The target is a transcription factor from Comamonas, possibly just one domain of it, and the site poses a problem of mixed chemistry. Its largely helical surface sets greasy leucine and isoleucine side chains among histidines, glutamines and charged groups. A binder has to cover the former while compensating the latter for the water they lose.

Target sequence: MIQDFGLAVRQLREGRGWSQEQLAAQADLNRSYVGEVERGQVAPSLLTLHKLAQALQVSSTALLAHAEHICQQRDHQRQRLAASLVAIAG

Starting nanobody: QVQLVESGGGLVQAGGSLRLSCAASESLSNFYFMGWFRQAPGPEREFVATILVTIGATYYRNSVKGRFTISRDNAKNTVYLQMNNMKPEDTAVYYCAASNGGGGIKPEKYDYWGQGTQVTVSS

Backbone model:
Amino acid sequence: MIQDFGLAVRQLREGRGWSQEQLAAQADLNRSYVGEVERGQVAPSLLTLHKLAQALQVSSTALLAHAEHICQQRDHQRQRLAASLVAIAG
Amino acid sequence: QVQLVESGGGLVQAGGSLRLSCAASESLSNFYFMGWFRQAPGPEREFVATILVTIGATYYRNSVKGRFTISRDNAKNTVYLQMNNMKPEDTAVYYCAASNGGGGIKPEKYDYWGQGTQVTVSS
Repeated sequence: MIQDFGLAVRQLREGRGWSQEQLAAQADLNRSYVGEVERGQVAPSLLTLHKLAQALQVSSTALLAHAEHICQQRDHQRQRLAASLVAIAG
Repeated sequence: QVQLVESGGGLVQAGGSLRLSCAASESLSNFYFMGWFRQAPGPEREFVATILVTIGATYYRNSVKGRFTISRDNAKNTVYLQMNNMKPEDTAVYYCAASNGGGGIKPEKYDYWGQGTQVTVSS
């Protein structure tokens, strides 16, 4: 989930054509911290979630929903791979 | 294999409108970004518009904001670009693109590309 949240933030930033520095400035966050969040290296606080959502002009709910979608897609792909490997091994 | 097929290109007068379609061979839910790039004479494909398919967020090149609208129809696996108030500088080959991860405004981040459709705006 932390990594999926990071990817969601990165995708919304990329949609705007922003660098991590531009997102950090817009969200009033440290640039290095934004990088860590995007890479899934830290769990963001609720305050960080709010700041990022405001900067990216989406609701906190929409940002989390996008992260959950990424997580669900990753889990679905993992389940399909596992089923295929079991079929090959059987 | 993912296939993207553009349609709707052609000749239009300055001030006119044109609607491009991009039909995907798969569900749009398999992608994150889908969008449009264009190439006039020159080396680079220029970002036009993109949509983050999961939540419907749209992003536009500044010079087309208010004139172009990107939209999608998930049931038809199709993304559209409605181009209004067209100008001669909009003349280009327009490419549909889709990504499995990154994307946004950078063409090198897109994984799948259509063949392109010519759009010509006469003065």

Residues are numbered sequentially along each chain, not by an antibody scheme. All structures and binding changes here are computed predictions, not measurements. Each trial edits the best design so far, called the reference. Substitutions are always in the binder, and the residues they contact belong to the target.

## Trial 1: Ile105Met

Ile105, in CDR3, rests against the target's loop residue Gly17. If we introduce Ile105Met, predicted binding holds steady. Methionine keeps Gly17 and also reaches Arg16, but its flexibility may offset the extra contact. Ile105 stays.

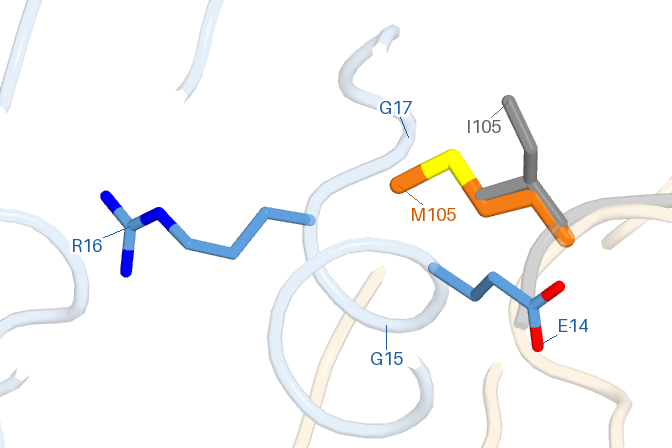
Ile105Met beside target Glu14, Gly15, Arg16 and Gly17, with the old side chain gray, the new one orange and target residues blue. The close-ups each come from a single predicted structure, whose polar contacts are dashed; only those that persist from model to model count as bonds in the text.

## Trial 2: Phe31Leu

Phe31, in CDR1, has no lasting contact with the target. Set against the reference, the Phe31Leu variant is predicted to bind tighter. Leucine makes no lasting contact either, so the interface does not explain the gain; an effect on loop shape is possible. Leu31 is carried forward.

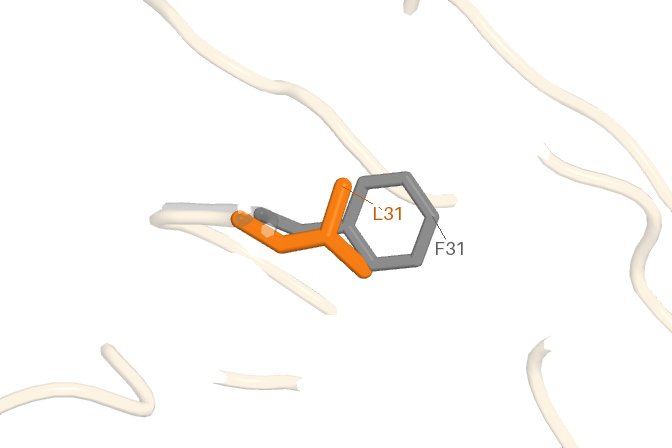
Phe31Leu, with no target residue near enough to draw.

## Trial 3: Phe33Trp

Phe33, in CDR1, lies against Gln11 and Gly15. Phe33Trp is predicted to leave the nanobody a poorer binder. Tryptophan touches the same residues, but binder Tyr32 loses His66 and binder Lys109 loses its salt bridge to Glu14. The larger ring may disturb the fit, and Phe33 stays.

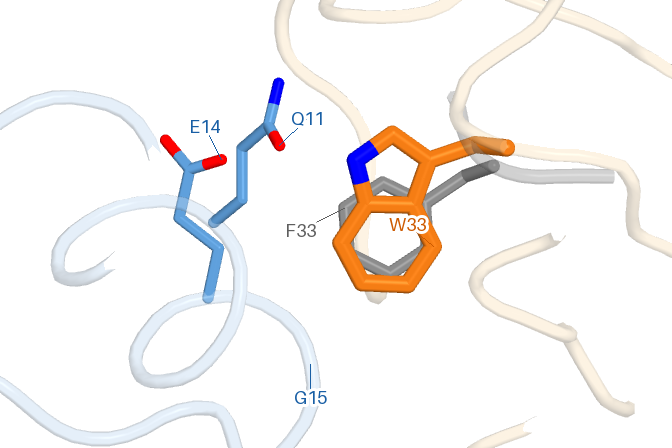
Phe33Trp with target Gln11, Glu14 and Gly15.

## Trial 4: Gly102Lys

Gly102, in CDR3, only grazes Glu14. Edited by Gly102Lys, the binder is expected to hold the target far less strongly. Despite the nearby carboxylate, lysine finds no stable partner. The loop may depend on glycine's backbone freedom, and Gly102 is kept.

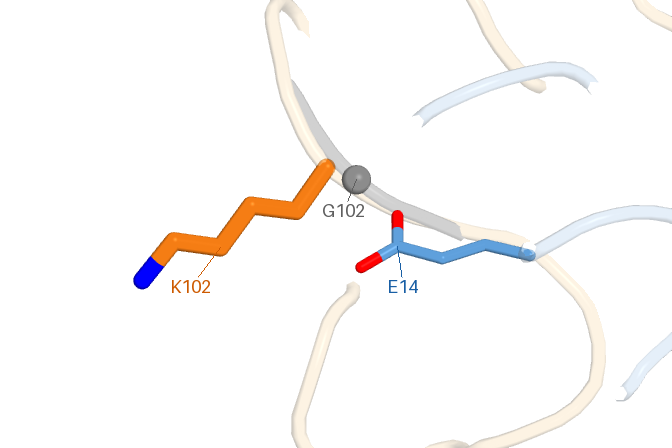
Gly102Lys with target Glu14.

## Trial 5: Gly104Lys

Gly104, further along CDR3, brushes Glu14 and Gly15. Carrying Gly104Lys, the binder forms a predicted interaction far weaker than that of the reference. The variant cannot be placed reliably on the target, so its contacts are unknown. There may be no room for a side chain, and Gly104 stays.

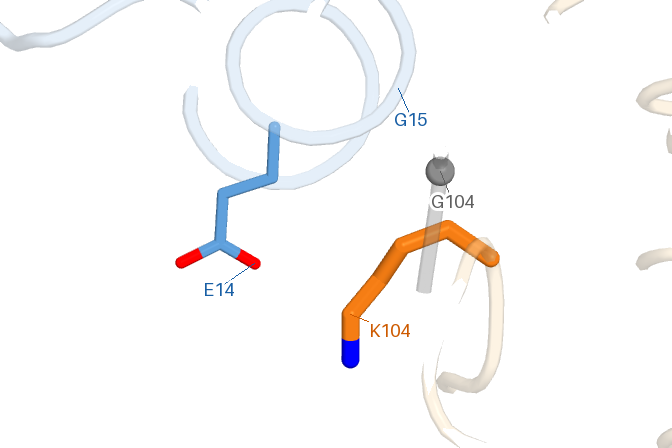
Gly104Lys with target Glu14 and Gly15.

## Trial 6: Thr54Tyr

Thr54, in CDR2, hydrogen bonds to His66 and sits against His66 and His69. If we introduce Thr54Tyr, we see tighter predicted binding. Tyrosine gives up His66, as does binder Tyr32, and lies on Ala65 and His69. A broad ring covering the helix is probably worth more than the exposed hydrogen bond. Tyr54 joins Leu31 in the reference.

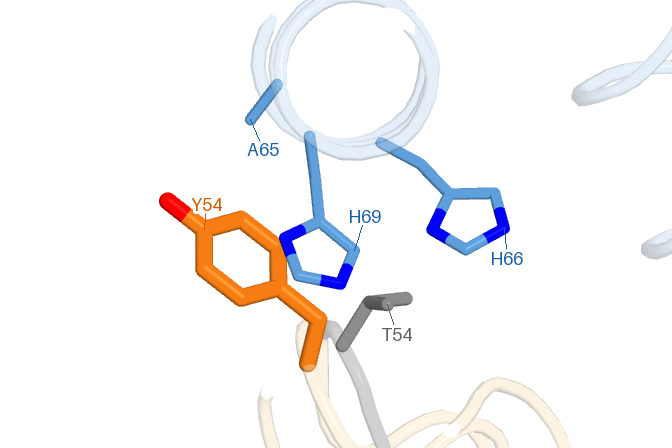
Thr54Tyr with target Ala65, His66 and His69.

## Trial 7: Tyr54Ser

Tyr54 now covers Ala65 and His69. Compared with the reference, the Tyr54Ser variant binds more weakly in the prediction. Serine restores a hydrogen bond to His66 and touches His69, but loses Ala65. Both small hydroxyl residues thus trail tyrosine, suggesting that surface coverage matters more here. Tyr54 stays.

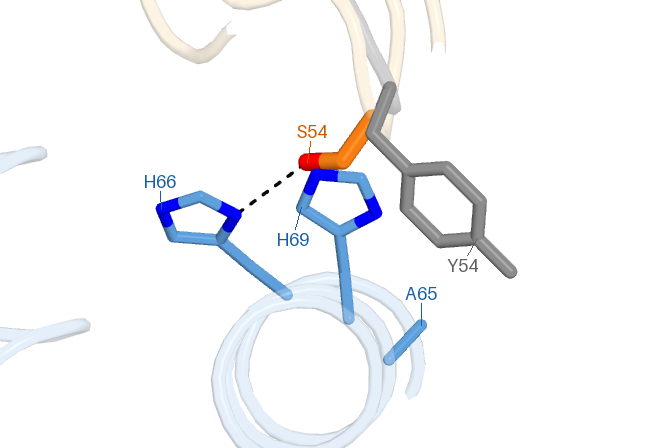
Tyr54Ser with target Ala65, His66 and His69.

## Trial 8: Ser29Thr

Ser29, in CDR1, hydrogen bonds through its backbone to His69 and Gln73. Ser29Thr is predicted to leave binding about unchanged. Threonine keeps these bonds, which need no particular side chain. Binder Tyr54 slips off Ala65 at no evident cost, and Ser29 is retained.

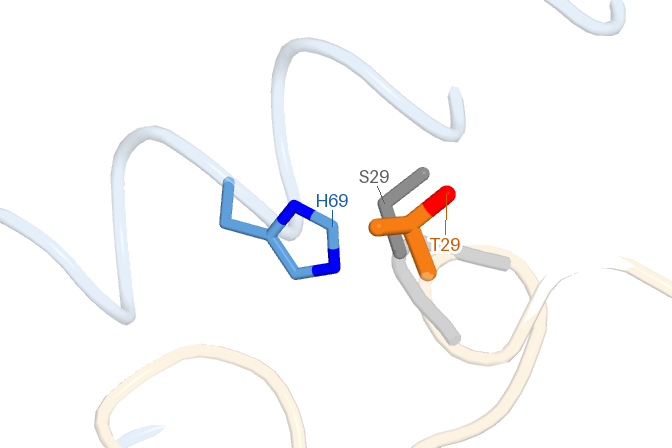
Ser29Thr with target His69.

## Trial 9: Tyr32Phe

Tyr32, in CDR1, nestles among Gln11, His69, Ile70 and Gln73. With Tyr32Phe, the binder is expected to bind less strongly. Phenylalanine touches the same residues, so the contacts do not account for the loss. The hydroxyl may suit these mostly polar neighbors, and Tyr32 stays.

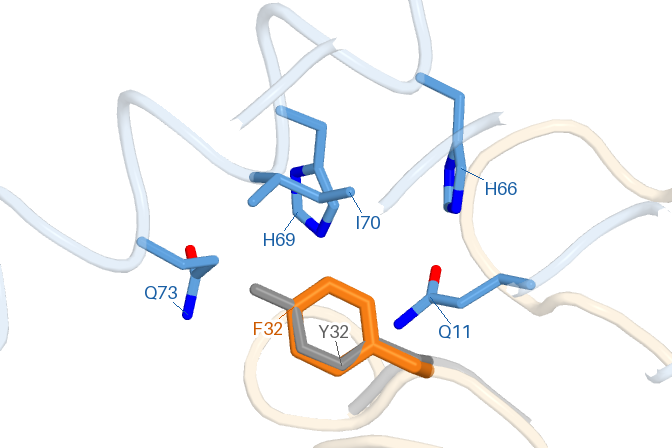
Tyr32Phe with target Gln11, His66, His69, Ile70 and Gln73.

## Trial 10: Phe33Trp

Phe33 still lies on Gln11 and Gly15, in a reference that now includes Tyr54. Carrying Phe33Trp, the binder forms a weaker computed interaction than the reference. Tryptophan keeps both contacts, and binder Leu52 gains Gln11. The losses of trial 3 do not recur, so ring size or shape is the likelier common cause. Phe33 remains.

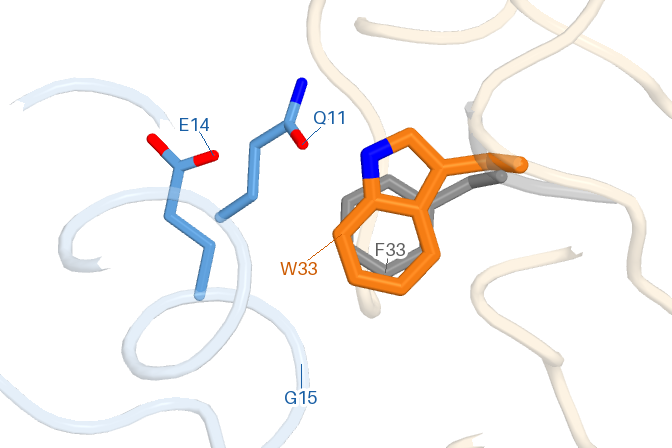
Phe33Trp with target Gln11, Glu14 and Gly15.

## Trial 11: Gly104Ser

Gly104 makes only glancing contact with Glu14 and Gly15. If we introduce Gly104Ser, predicted binding is far looser. As with lysine, no reliable bound arrangement emerges. Serine is small and neutral, so the position probably needs glycine's compactness or its unusual backbone angles. Gly104 stays.

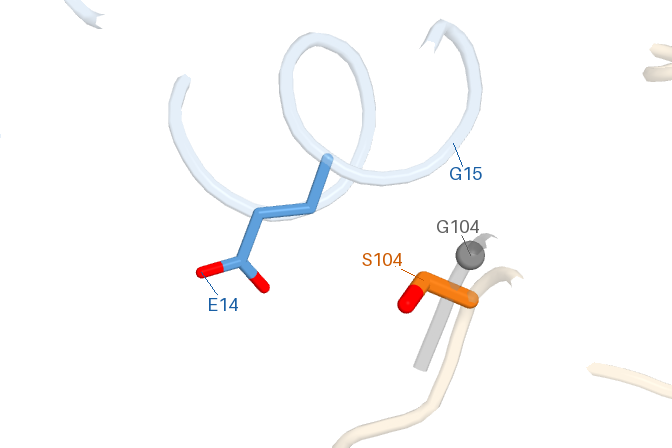
Gly104Ser with target Glu14 and Gly15.

## Trial 12: Asn30Tyr

Asn30, in CDR1, hydrogen bonds to Gln73. The Asn30Tyr variant and the reference are predicted to bind about equally. Tyrosine loses the bond and merely skims Gln73 and Arg80, suggesting that this peripheral contact contributes little. Asn30 is kept.

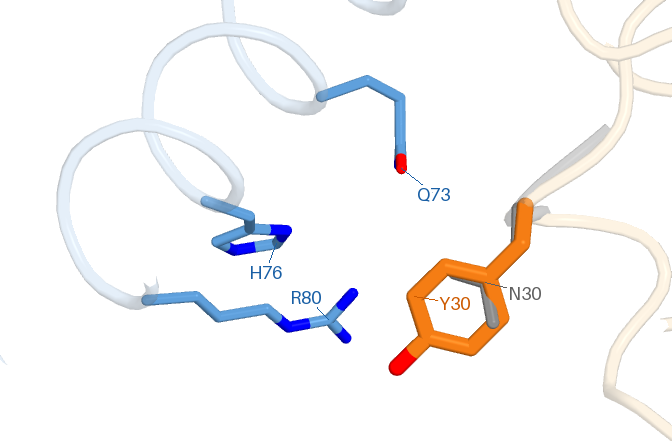
Asn30Tyr with target Gln73, His76 and Arg80.

## Trial 13: Tyr32Trp

Tyr32 sits against Gln11, His69, Ile70 and Gln73. Tyr32Trp is predicted to make the nanobody a far poorer binder. Its position on the target becomes uncertain, perhaps because the double ring cannot fit among the helical side chains. Together with trial 9, this suggests that both tyrosine's size and its hydroxyl matter. Tyr32 stays.

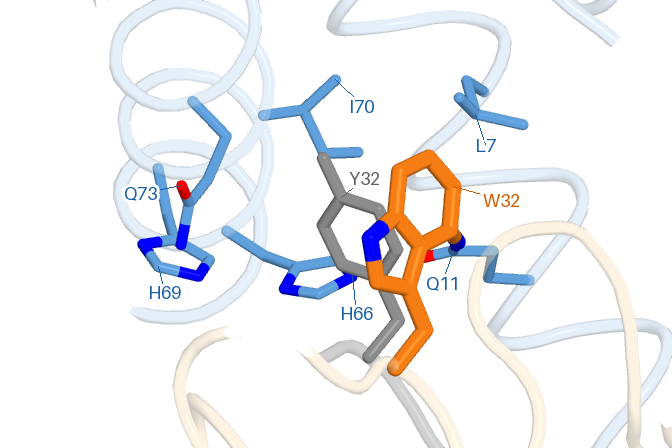
Tyr32Trp with target Leu7, Gln11, His66, His69, Ile70 and Gln73.

## Trial 14: Ile105Tyr

Ile105 leans on Gly17. Edited by Ile105Tyr, the binder is expected to bind less strongly. Tyrosine still touches Gly17 and gains no partner. Since methionine is tolerated, this spot may prefer an aliphatic chain to a bulky, rigid ring. Ile105 remains.

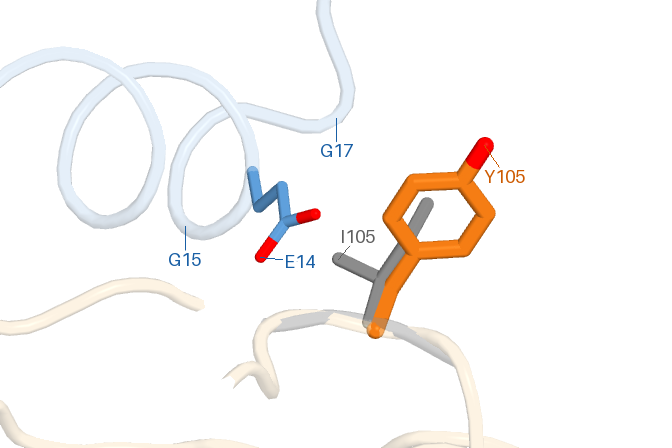
Ile105Tyr with target Glu14, Gly15 and Gly17.

## Trial 15: Tyr59Phe

Tyr59, in CDR2, lies over Gly15 and Arg16. Carrying Tyr59Phe, the binder forms a stronger predicted interaction than the reference. Phenylalanine keeps both contacts and adds Leu12, while Ala65 passes from binder Tyr54 to binder Ile55. Without a hydroxyl to strip of water, the ring probably settles more easily against the leucine. Phe59 is carried forward.

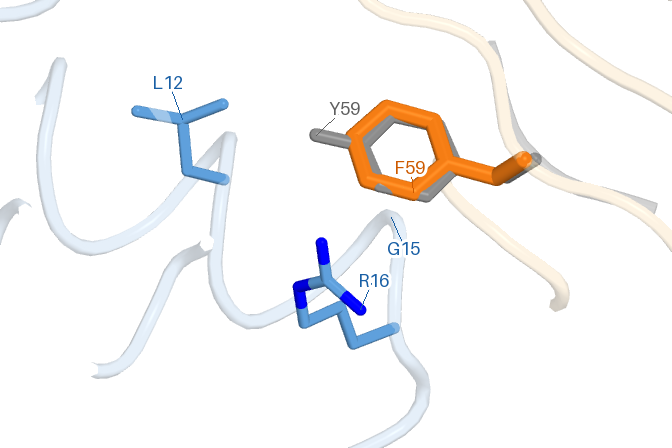
Tyr59Phe with target Leu12, Gly15 and Arg16.

## Trial 16: Gly103Ser

Gly103, in CDR3, makes a backbone hydrogen bond to Glu14. If we introduce Gly103Ser, we see far looser predicted binding. Serine touches and hydrogen bonds to Glu14, binder Tyr54 regains Ala65, and binder Ile105 gains Gly15. However, backbone hydrogen bonds vanish from binder Ser29 to Gln73, Gly101 to Gln11, and Ile105 to Glu14. The side chain probably shifts the loop out of register, and Gly103 stays.

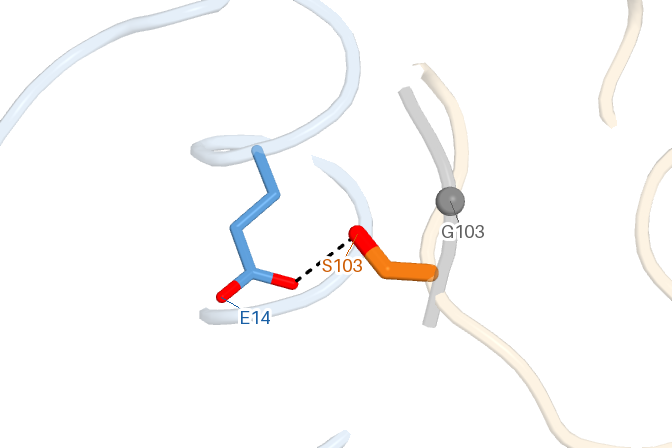
Gly103Ser with target Glu14.

## Trial 17: Gly102Tyr

Gly102 has only its faint contact with Glu14. Next to the reference, the Gly102Tyr variant is predicted to bind more weakly. Tyrosine reaches Leu7, Arg10 and Glu14, but binder Lys109 comes close to the like-charged Arg10, and binder Ile55 loses Ala65. The new packing may partly repay the loss of glycine, which would explain a smaller penalty than with lysine. Gly102 is kept.

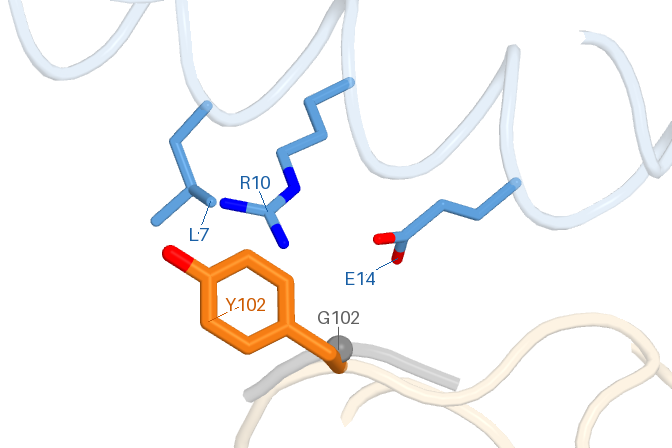
Gly102Tyr with target Leu7, Arg10 and Glu14.

## The resulting design

The best design carries Phe31Leu/Thr54Tyr/Tyr59Phe. It is predicted to bind far better than the starting nanobody, with moderate confidence in the modelled interface.

Final sequence: QVQLVESGGGLVQAGGSLRLSCAASESLSNLYFMGWFRQAPGPEREFVATILVYIGATFYRNSVKGRFTISRDNAKNTVYLQMNNMKPEDTAVYYCAASNGGGGIKPEKYDYWGQGTQVTVSS

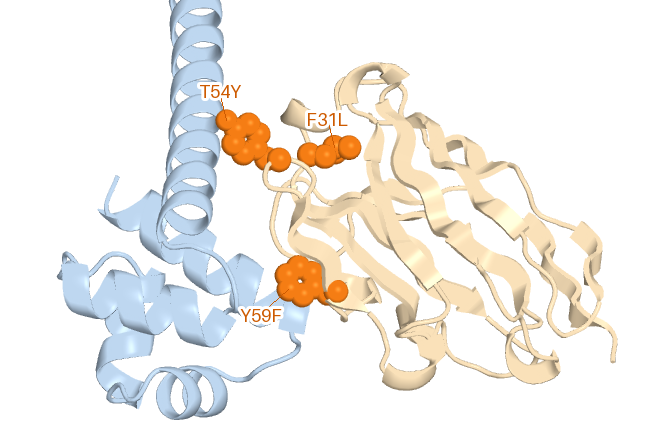
The final complex, with the target pale blue, the binder pale orange and the side chains changed from the start shown as orange spheres.

## What the target wants

The predictions favor closely fitted aromatic rings over the target's helices: tyrosine at binder position 32 against Gln11, His69 and Ile70, phenylalanine at 33 on Gln11 and Gly15, tyrosine at 54 on His69, and phenylalanine at 59 on Leu12, Gly15 and Arg16. Binder Leu52 and Ile55, never varied, add aliphatic contact around His66. Leucine is preferred to phenylalanine at 31, away from the interface.

Along the target's Gln11 to Gly17 stretch, the predictions favor a glycine-rich CDR3 that binds through its backbone. Binder Gly101 hydrogen bonds to Gln11, while Gly103 and Ile105 bond to Glu14, which also pairs with binder Lys109. Position 105 accepts isoleucine or methionine, and positions 29 and 30 tolerate the changes tried.

The predictions argue against replacing the glycines at 102 to 104, tryptophan at 32 or 33, phenylalanine at 32, small hydroxyl residues at 54, and tyrosine at 105.